A lysine on a loop, followed by two glycines, marked the site recognized in this DUF2188 domain-containing protein from Gammaproteobacteria. The binder was a nanobody of 116 residues, and both chains are numbered sequentially, without an antibody numbering scheme. All structures and effects described here came from computational prediction, with nothing measured.

Target: MSVIMKCTTKARIRILKGGWQVAEDDDESKYVKNLAVNLSIVGNEKNGYHLLMEPEGCFVADSHYESIAEAKEDASDSLGVKDSDWV

Starting nanobody: QVQLVESGGGLVQPRGSLRLSCAASGFTVIEVYMSWYRQAPGKEREMVSTIIKGTNQKNYSDSVKGRFTISRDNAKNTVYLHMNSLKPEDTAVYYCNAEDEDFDPWGQGTQVTVSS

The predicted pose of the binder on its target:
Amino acid sequence: MSVIMKCTTKARIRILKGGWQVAEDDDESKYVKNLAVNLSIVGNEKNGYHLLMEPEGCFVADSHYESIAEAKEDASDSLGVKDSDWV
Amino acid sequence: QVQLVESGGGLVQPRGSLRLSCAASGFTVIEVYMSWYRQAPGKEREMVSTIIKGTNQKNYSDSVKGRFTISRDNAKNTVYLHMNSLKPEDTAVYYCNAEDEDFDPWGQGTQVTVSS
């Protein structure tokens, strides 16, 4: 799949046994770490688009969308990524 | 009454494909973290893929990313592992796992064998 755009941000990441998720705002667990997160949107119009999120030291997360706009919306909602952050 | 039943394993040639199924009962698959793990003889059980509760976020180990896809069918209360481009190194017993806090049931596993 072709890489369309990338960015990097920092986020509060809750470490799970089998992966990770973005920590809730009020999550005070010792399993929450502040990590750099590499993001990319890959794919094409025919097969759809994947938002890939990879916090430092964590497994890659992959969410599928029908449009780049939806993928960007997820990144914004989840990690606070702004449209101007993408390169 | 909590149960996870894996199926779909078998013998396959390299570069082949398989779909594993994990039918769950006694709980709802979208409400927990659902994972596939695998264990080859003499090795530790390792994470393969996880689908995050209540979301479409899916995590993959480096060894399977780009080749395997996890999916969830809420109507059937079933999780799938679609395995493509299979390699002999993928030979293992594959286990379905559900997790949430103190909830951690495991299935009995299904054997996948990729011939050399």
């Amino acid at each position: 799949m072709s890489v369309i755009m990338k960015c990097t941000t920092k986020a509060r990441i809750r470490i799970l046994k089998g992966g990770w998720q973005v920590a809730e705002d009020d999550d005070e667990s010792k399993y929450v770490k502040n990590l750099a997160v590499n993001l990319s949107i890959v794919g094409n119009e025919k097969n759809g688009y994947h938002l890939l999120m990879e916090p430092e030291g964590c497994f890659v997360a992959d969410s599928h969308y029908e449009s780049i706009a939806e993928a960007k919306e997820d990144a914004s909602d989840s990690l606070g990524v702004k449209d101007s952050d993408w390169v | 009454q909590v149960q996870l039943v894996e199926s779909g394993g078998g013998l396959v040639q390299p570069r082949g494909s398989l779909r594993l199924s994990c039918a769950a009962s006694g709980f709802t698959v979208i409400e927990v973290y659902m994972s596939w793990y695998r264990q080859a003889p003499g090795k530790e059980r390792e994470m393969v893929s996880t689908i995050i509760k209540g979301t479409n976020q899916k995590n993959y180990s480096d060894s399977v990313k780009g080749r395997f896809t996890i999916s969830r069918d809420n109507a059937k209360n079933t999780v799938y592992l679609h395995m493509n481009s299979l390699k002999p190194e993928d030979t293992a017993v594959y286990y379905c796992n559900a997790e949430d806090e103190d909830f951690d049931p495991w299935g009995q596993g299904t054997q996948v064998t990729v011939s050399s």

The target's Lys17 lay in a loop running from Leu16 to Gly19, which led into a strand bearing Trp20 and Gln21. A second stretch, from Phe59 to Ser63, also faced the nanobody. In the starting model, the binder's CDR3 met Lys17, CDR1 reached Leu16 and Gln21, and CDR2 and the nearby framework lay along the glycines and the second stretch. The starting design served as the first lead.

Predicted binding worsened with Q57R, in CDR2. The binder's Gln57 had hydrogen-bonded to the backbone of the target's Trp20 and rested against Trp20 and Ala61. With arginine there was no reliable model of the complex, so it can only be inferred that the longer, charged side chain fitted less well than the amide.

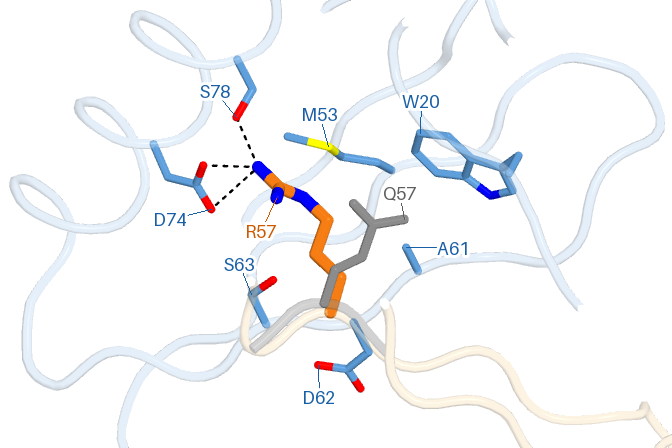
Q57R near the target's Trp20, Ala61 and Asp62, with the old side chain in gray, the new one in orange and target residues in blue. Each close-up shows one of several predicted models, with close polar atoms joined by dashes; the description keeps to bonds found in a majority of the models.

With Y33N, in CDR1, computed binding came out far stronger than for the current lead. The binder's tyrosine had leaned on the target's Leu16 and Gln21 and hydrogen-bonded to the latter, whereas asparagine only grazed Leu16. Lost contacts do not explain a gain, though the ring may have been too bulky for a comfortable fit. Y33N was carried forward.

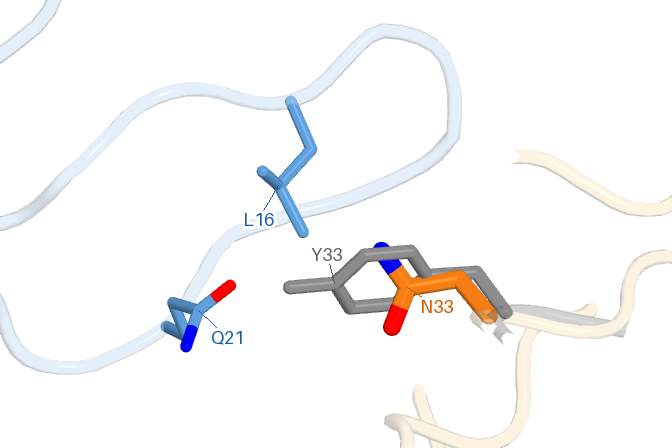
Y33N beside the target's Leu16 and Gln21.

Introducing K58R, in CDR2, left predicted binding essentially intact. Lysine and arginine both formed a main-chain hydrogen bond with the backbone of the target's Asp62, an interaction that does not directly involve the side chain. The lead kept its lysine.

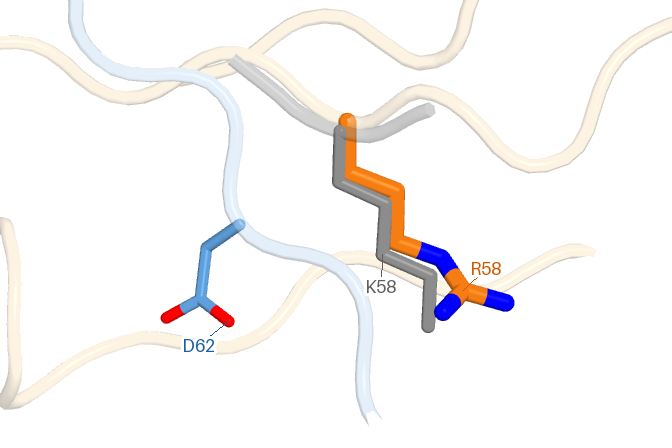
K58R beside the target's Asp62.

Judged against the current lead, N33D conferred greatly diminished binding in the model. The binder's Asn33 had made only glancing contact with the target's Leu16, and the aspartate variant could not be placed with confidence. Since the two residues are almost the same size, the likely fault was a negative charge close to a hydrophobic side chain.

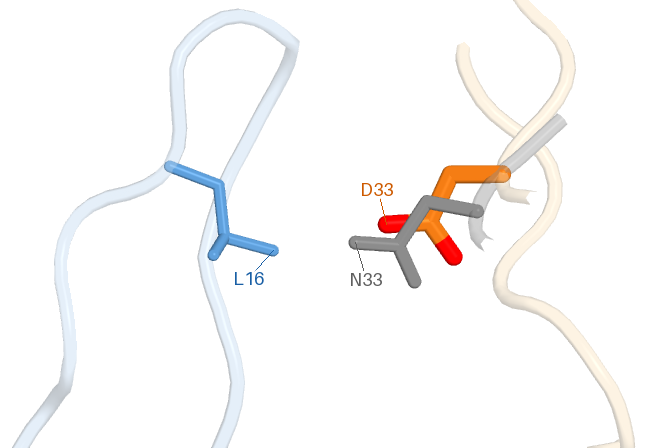
N33D near the target's Leu16.

The modelled interface after N59L, in CDR2, was plausibly much more stable. The binder's asparagine had touched the target's Gly19 and hydrogen-bonded to the Trp20 backbone. Leucine gave up that bond but nestled among Gly19, Trp20, Phe59 and Ala61, a largely nonpolar patch suited to a hydrocarbon side chain. The binder's Asn33 gained a hydrogen bond to the target's Gln21, and its framework Tyr37 gained one to the Gly18 backbone, although its Gln57 and Tyr60 each lost a bond to the target's main chain. The lead now carried Y33N+N59L.

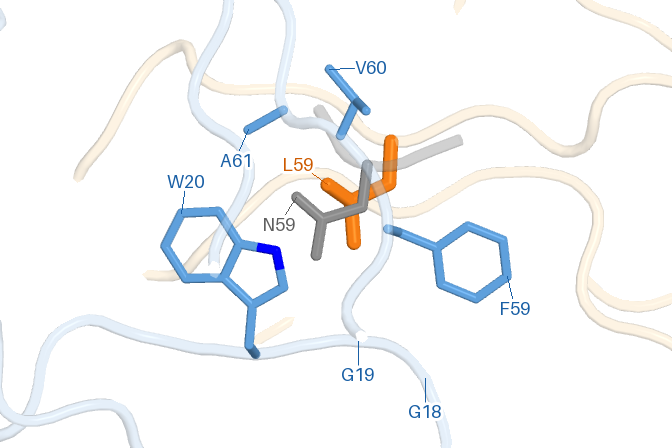
N59L among the target's Gly19, Trp20, Phe59 and Ala61.

Predicted binding held with E101Y, in CDR3. The binder's glutamate had formed a salt bridge with the target's Arg14 but also sat near the like-charged Asp27. Tyrosine contacted both and hydrogen-bonded to Asp27, so an attraction and a repulsion disappeared together and may have roughly cancelled. The mutation was not kept.

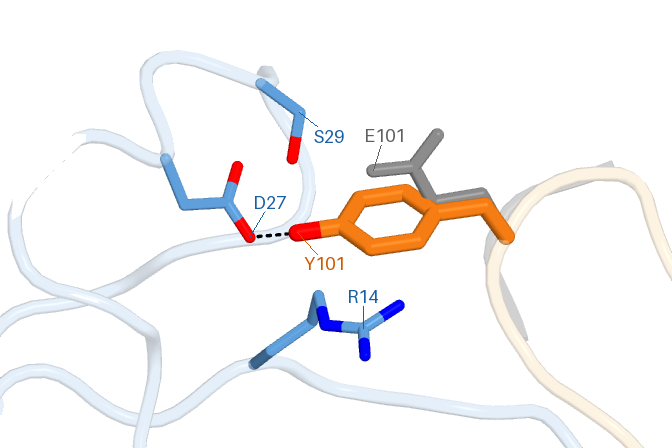
E101Y near the target's Arg14 and Asp27.

With N56G+E99L, computed binding came out far weaker than for the current lead. The binder's Asn56, in CDR2, had merely brushed the target's Asp62 and Ser63. Its Glu99, in CDR3, had lain against Leu16 and Lys17, formed a salt bridge with Lys17 and hydrogen-bonded to the Lys17 and Gly18 backbone. The variant gave no dependable structure. Leucine can make none of those polar side-chain interactions and was the likelier cause, but the two mutations were not separated.

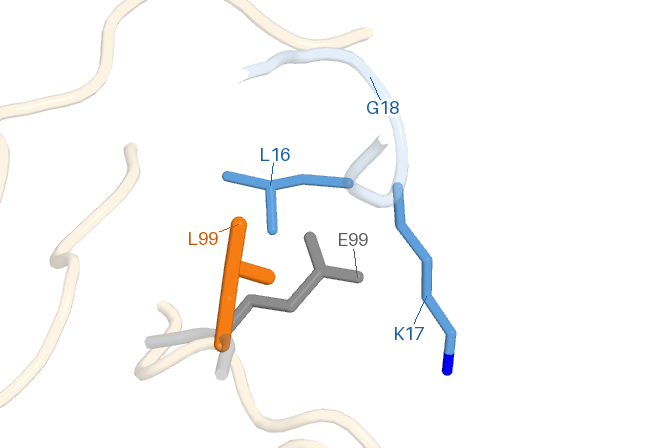
E99L beside the target's Leu16, Lys17 and Gly18.

Introducing L59Q lowered predicted binding. Glutamine restored the hydrogen bond to the target's Trp20 backbone and still touched Trp20 and Ala61, but it lost leucine's contacts with Gly19 and Phe59. The binder's Asn33 also let go of the target's Gln21. Covering the nonpolar patch appeared to be worth more than one hydrogen bond at its edge.

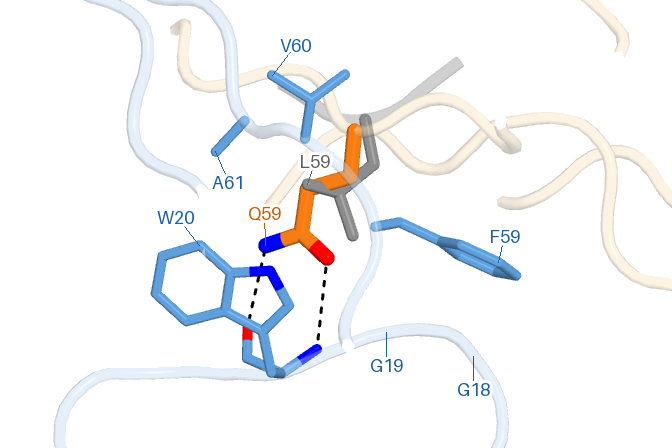
L59Q among the target's Gly19, Trp20, Phe59 and Ala61.

Judged against the current lead, L59N+D100G conferred much poorer predicted binding. Asparagine returned to the target's Gly19 and the Trp20 backbone, abandoning Phe59 and Ala61. In CDR3, glycine replaced the binder's Asp100 and lost its salt bridge to Arg14 and its hydrogen bond to Gln21. The reversal at position 59 undid an earlier large gain and could have sufficed, leaving the cost of D100G unknown.

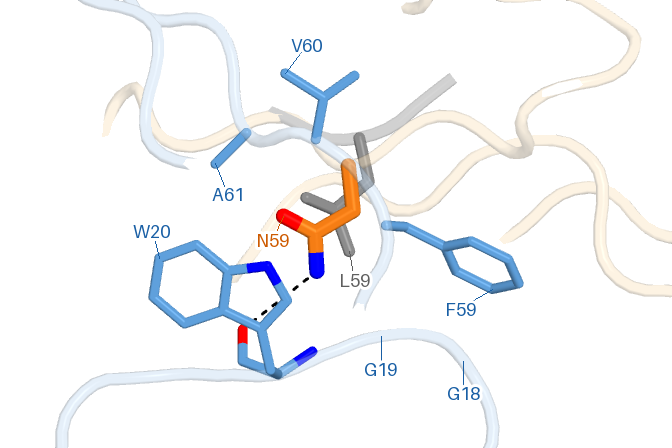
L59N among the target's Gly19, Trp20, Phe59 and Ala61.

The modelled interface after K58R, now made alongside Leu59 of the binder, was plausibly as stable as before. The backbone hydrogen bond to the target's Asp62 again survived the exchange of one long, basic residue for another. Lysine stayed.

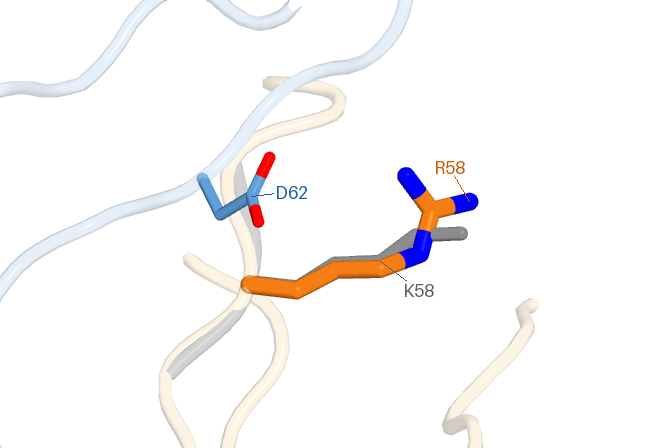
K58R beside the target's Asp62.

Predicted binding worsened sharply with T50S+N97W. In CDR2, serine preserved the threonine's hydrogen bond to the target's Gly18 backbone. In CDR3, tryptophan pressed against the target's Lys17 where asparagine had hydrogen-bonded to it. The binder's Tyr37 stopped resting on Lys17, and its Asn33 lost Gln21. A large ring may have disturbed the lysine's polar surroundings, though a contribution from T50S could not be excluded.

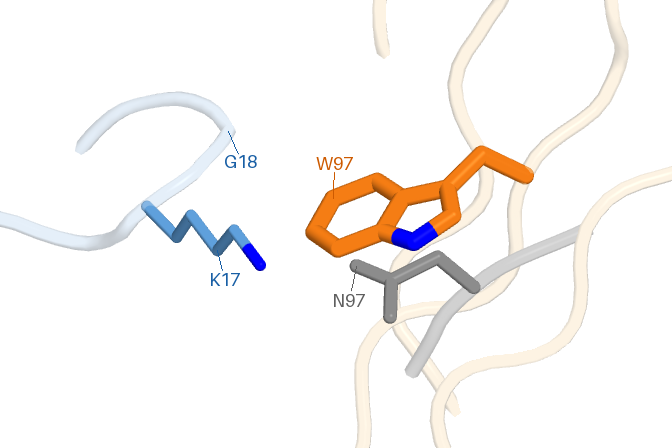
N97W beside the target's Lys17 and Gly18.

With D104N, in CDR3, computed binding came out far weaker than for the current lead. The binder's Asp104 had formed a salt bridge with the target's Lys17, and the asparagine variant found no trustworthy placement. The mutation kept the shape while removing the charge, which pointed to charge pairing as the essential feature.

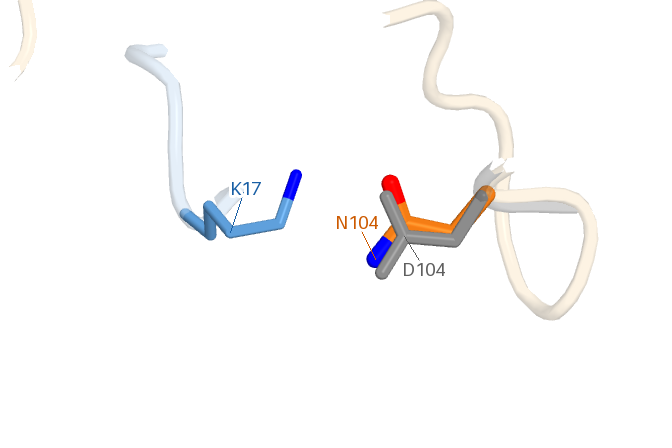
D104N beside the target's Lys17, with the variant laid onto the earlier design's pose.

Introducing K58S greatly lowered predicted binding. The binder's Lys58 had bonded to the target's Asp62 only through the backbone, yet with serine the complex could not be modelled reliably. That contact does not explain the loss. Because arginine had been tolerated, length or positive charge may have mattered near this acidic residue.

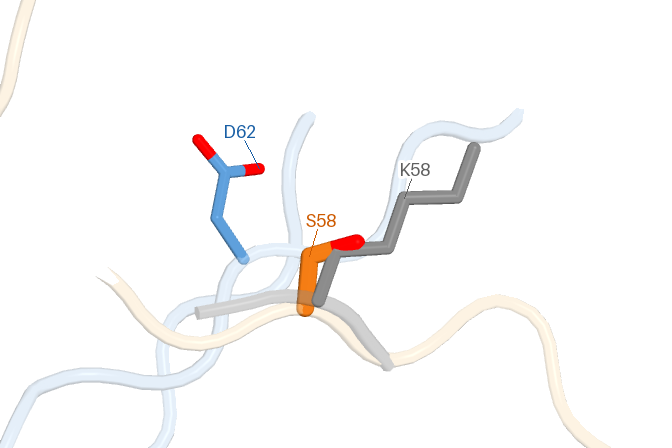
K58S near the target's Asp62.

Judged against the current lead, T55K+L59M conferred improved binding in the model. In CDR2, the binder's Thr55 had made no consistent contact, and lysine just reached the target's Ser78, in a helix. Methionine covered the same patch as leucine, comprising Gly19, Trp20, Phe59 and Ala61, perhaps adapting to it through greater flexibility. Neighbouring contacts shifted in both directions, and neither mutation could be credited alone. Both entered the lead.

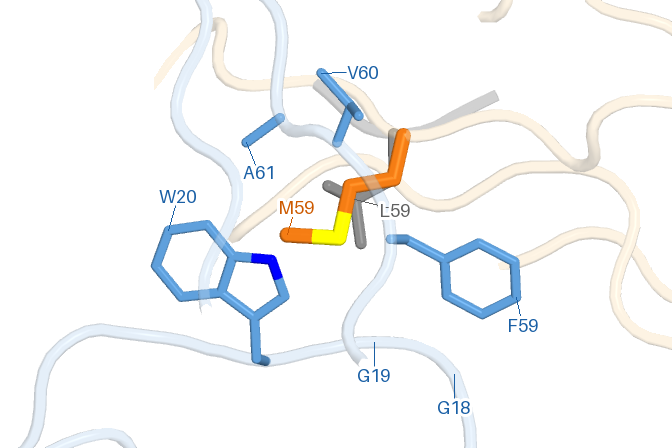
L59M among the target's Gly19, Trp20, Phe59 and Ala61.

The modelled interface after T50H was plausibly much less stable. Histidine kept the threonine's hydrogen bond to the target's Gly18 backbone and added contact with Gly18 and Gly19, while the binder's Gln57 moved from the target's Ala61 toward Met53 and Asp74. The added contacts did not account for a loss, but the ring may have crowded a loop whose glycines invite close approach.

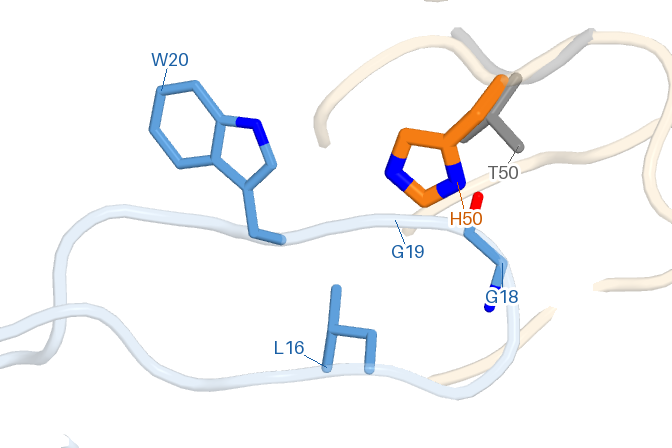
T50H against the target's Gly18 and Gly19.

Predicted binding held with N56R. The binder's asparagine had only skimmed the target's Asp62 and Ser63, whereas arginine extended to hydrogen-bond with the His64 backbone and lie against Tyr65. These peripheral contacts brought no evident benefit, and the lead was unchanged.

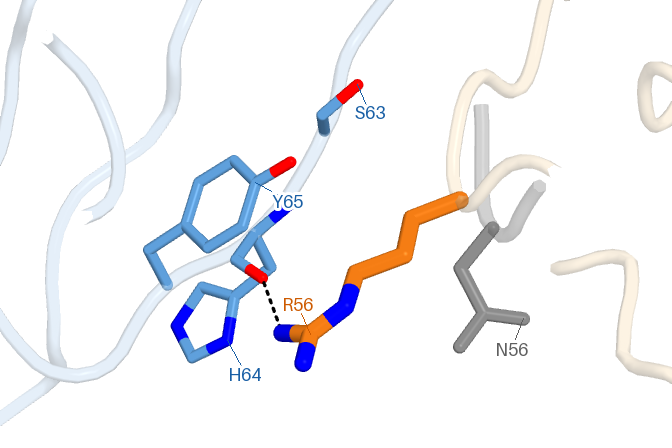
N56R near the target's Ser63, His64 and Tyr65.

With N33I+E101G, computed binding came out far weaker than for the current lead. Isoleucine settled against the target's Leu16 but lost the asparagine's hydrogen bond to Gln21. Glycine removed the binder's Glu101 contact with Arg14, by then a faint one. Either the loss of the small amide or a more flexible CDR3 could have been responsible.

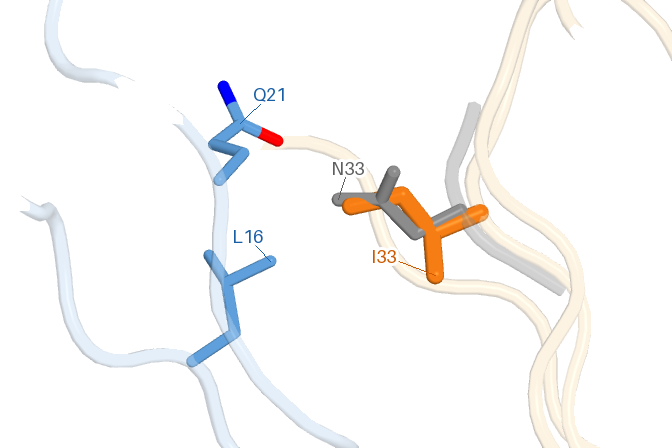
N33I beside the target's Leu16 and Gln21.

Introducing M59N greatly lowered predicted binding. Asparagine again touched the target's Gly19 and bonded to the Trp20 backbone, in place of methionine's broad coverage. The binder's Gln57 and Tyr60 regained their bonds to the target's main chain, but its Asn33 lost Gln21 and its Tyr37 and Glu99 each lost a contact with Lys17. This single mutation supported the inference that a nonpolar residue at position 59 helped seat the wider interface.

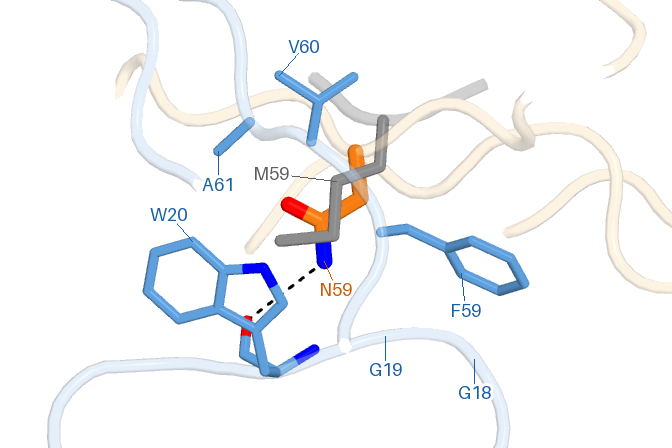
M59N among the target's Gly19, Trp20, Phe59 and Ala61.

Judged against the current lead, E101Q conferred no appreciable change in predicted binding. Glutamate and glutamine both made only marginal contact with the target's Arg14, suggesting that this charge, unlike that of the binder's Asp104, was dispensable. The mutation was not retained.

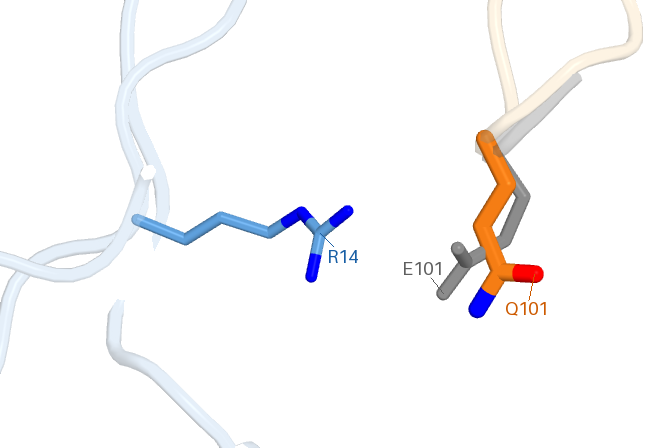
E101Q near the target's Arg14.

The best design overall carried Y33N+T55K+N59M. It was predicted to bind far better than the starting nanobody, with a confidently modelled interface.

Final nanobody: QVQLVESGGGLVQPRGSLRLSCAASGFTVIEVNMSWYRQAPGKEREMVSTIIKGKNQKMYSDSVKGRFTISRDNAKNTVYLHMNSLKPEDTAVYYCNAEDEDFDPWGQGTQVTVSS

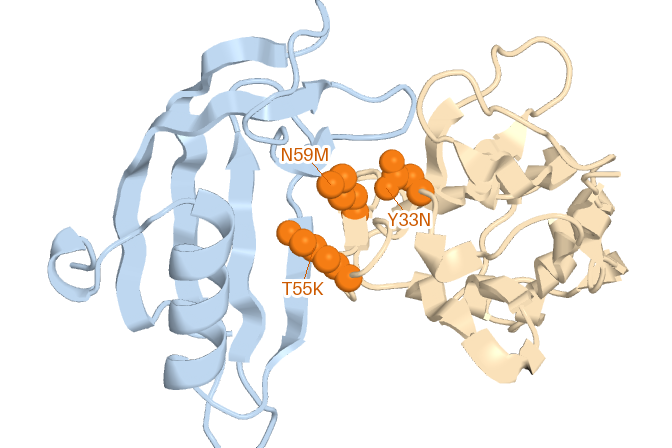
The final complex, with the target in pale blue, the binder in pale orange and side chains that differ from the start as orange spheres.

The predictions favored a binder that surrounded the target's Lys17, with Glu99 and Asp104 supplying negative charge, Asn97 a hydrogen bond, and the framework's Tyr37 and Trp106 aromatic surfaces. They also favored methionine or leucine at binder position 59, over the target's Gly19, Trp20, Phe59 and Ala61. Elsewhere on the binder, the preferences were a small neutral amide at 33 facing Gln21, a compact threonine at 50 against Gly18, glutamine over arginine at 57, and a long basic residue at 58 beside Asp62. Positions 56 and 101 tolerated some substitutions without gain, and Lys55 helped only as far as could be judged from a paired mutation. The changes to avoid were neutralizing Asp104, placing an amide at 59, shortening 58 to serine, putting a ring at 33 or 50 or an acid at 33, and, less certainly, replacing the polar partners of Lys17 with hydrophobic residues.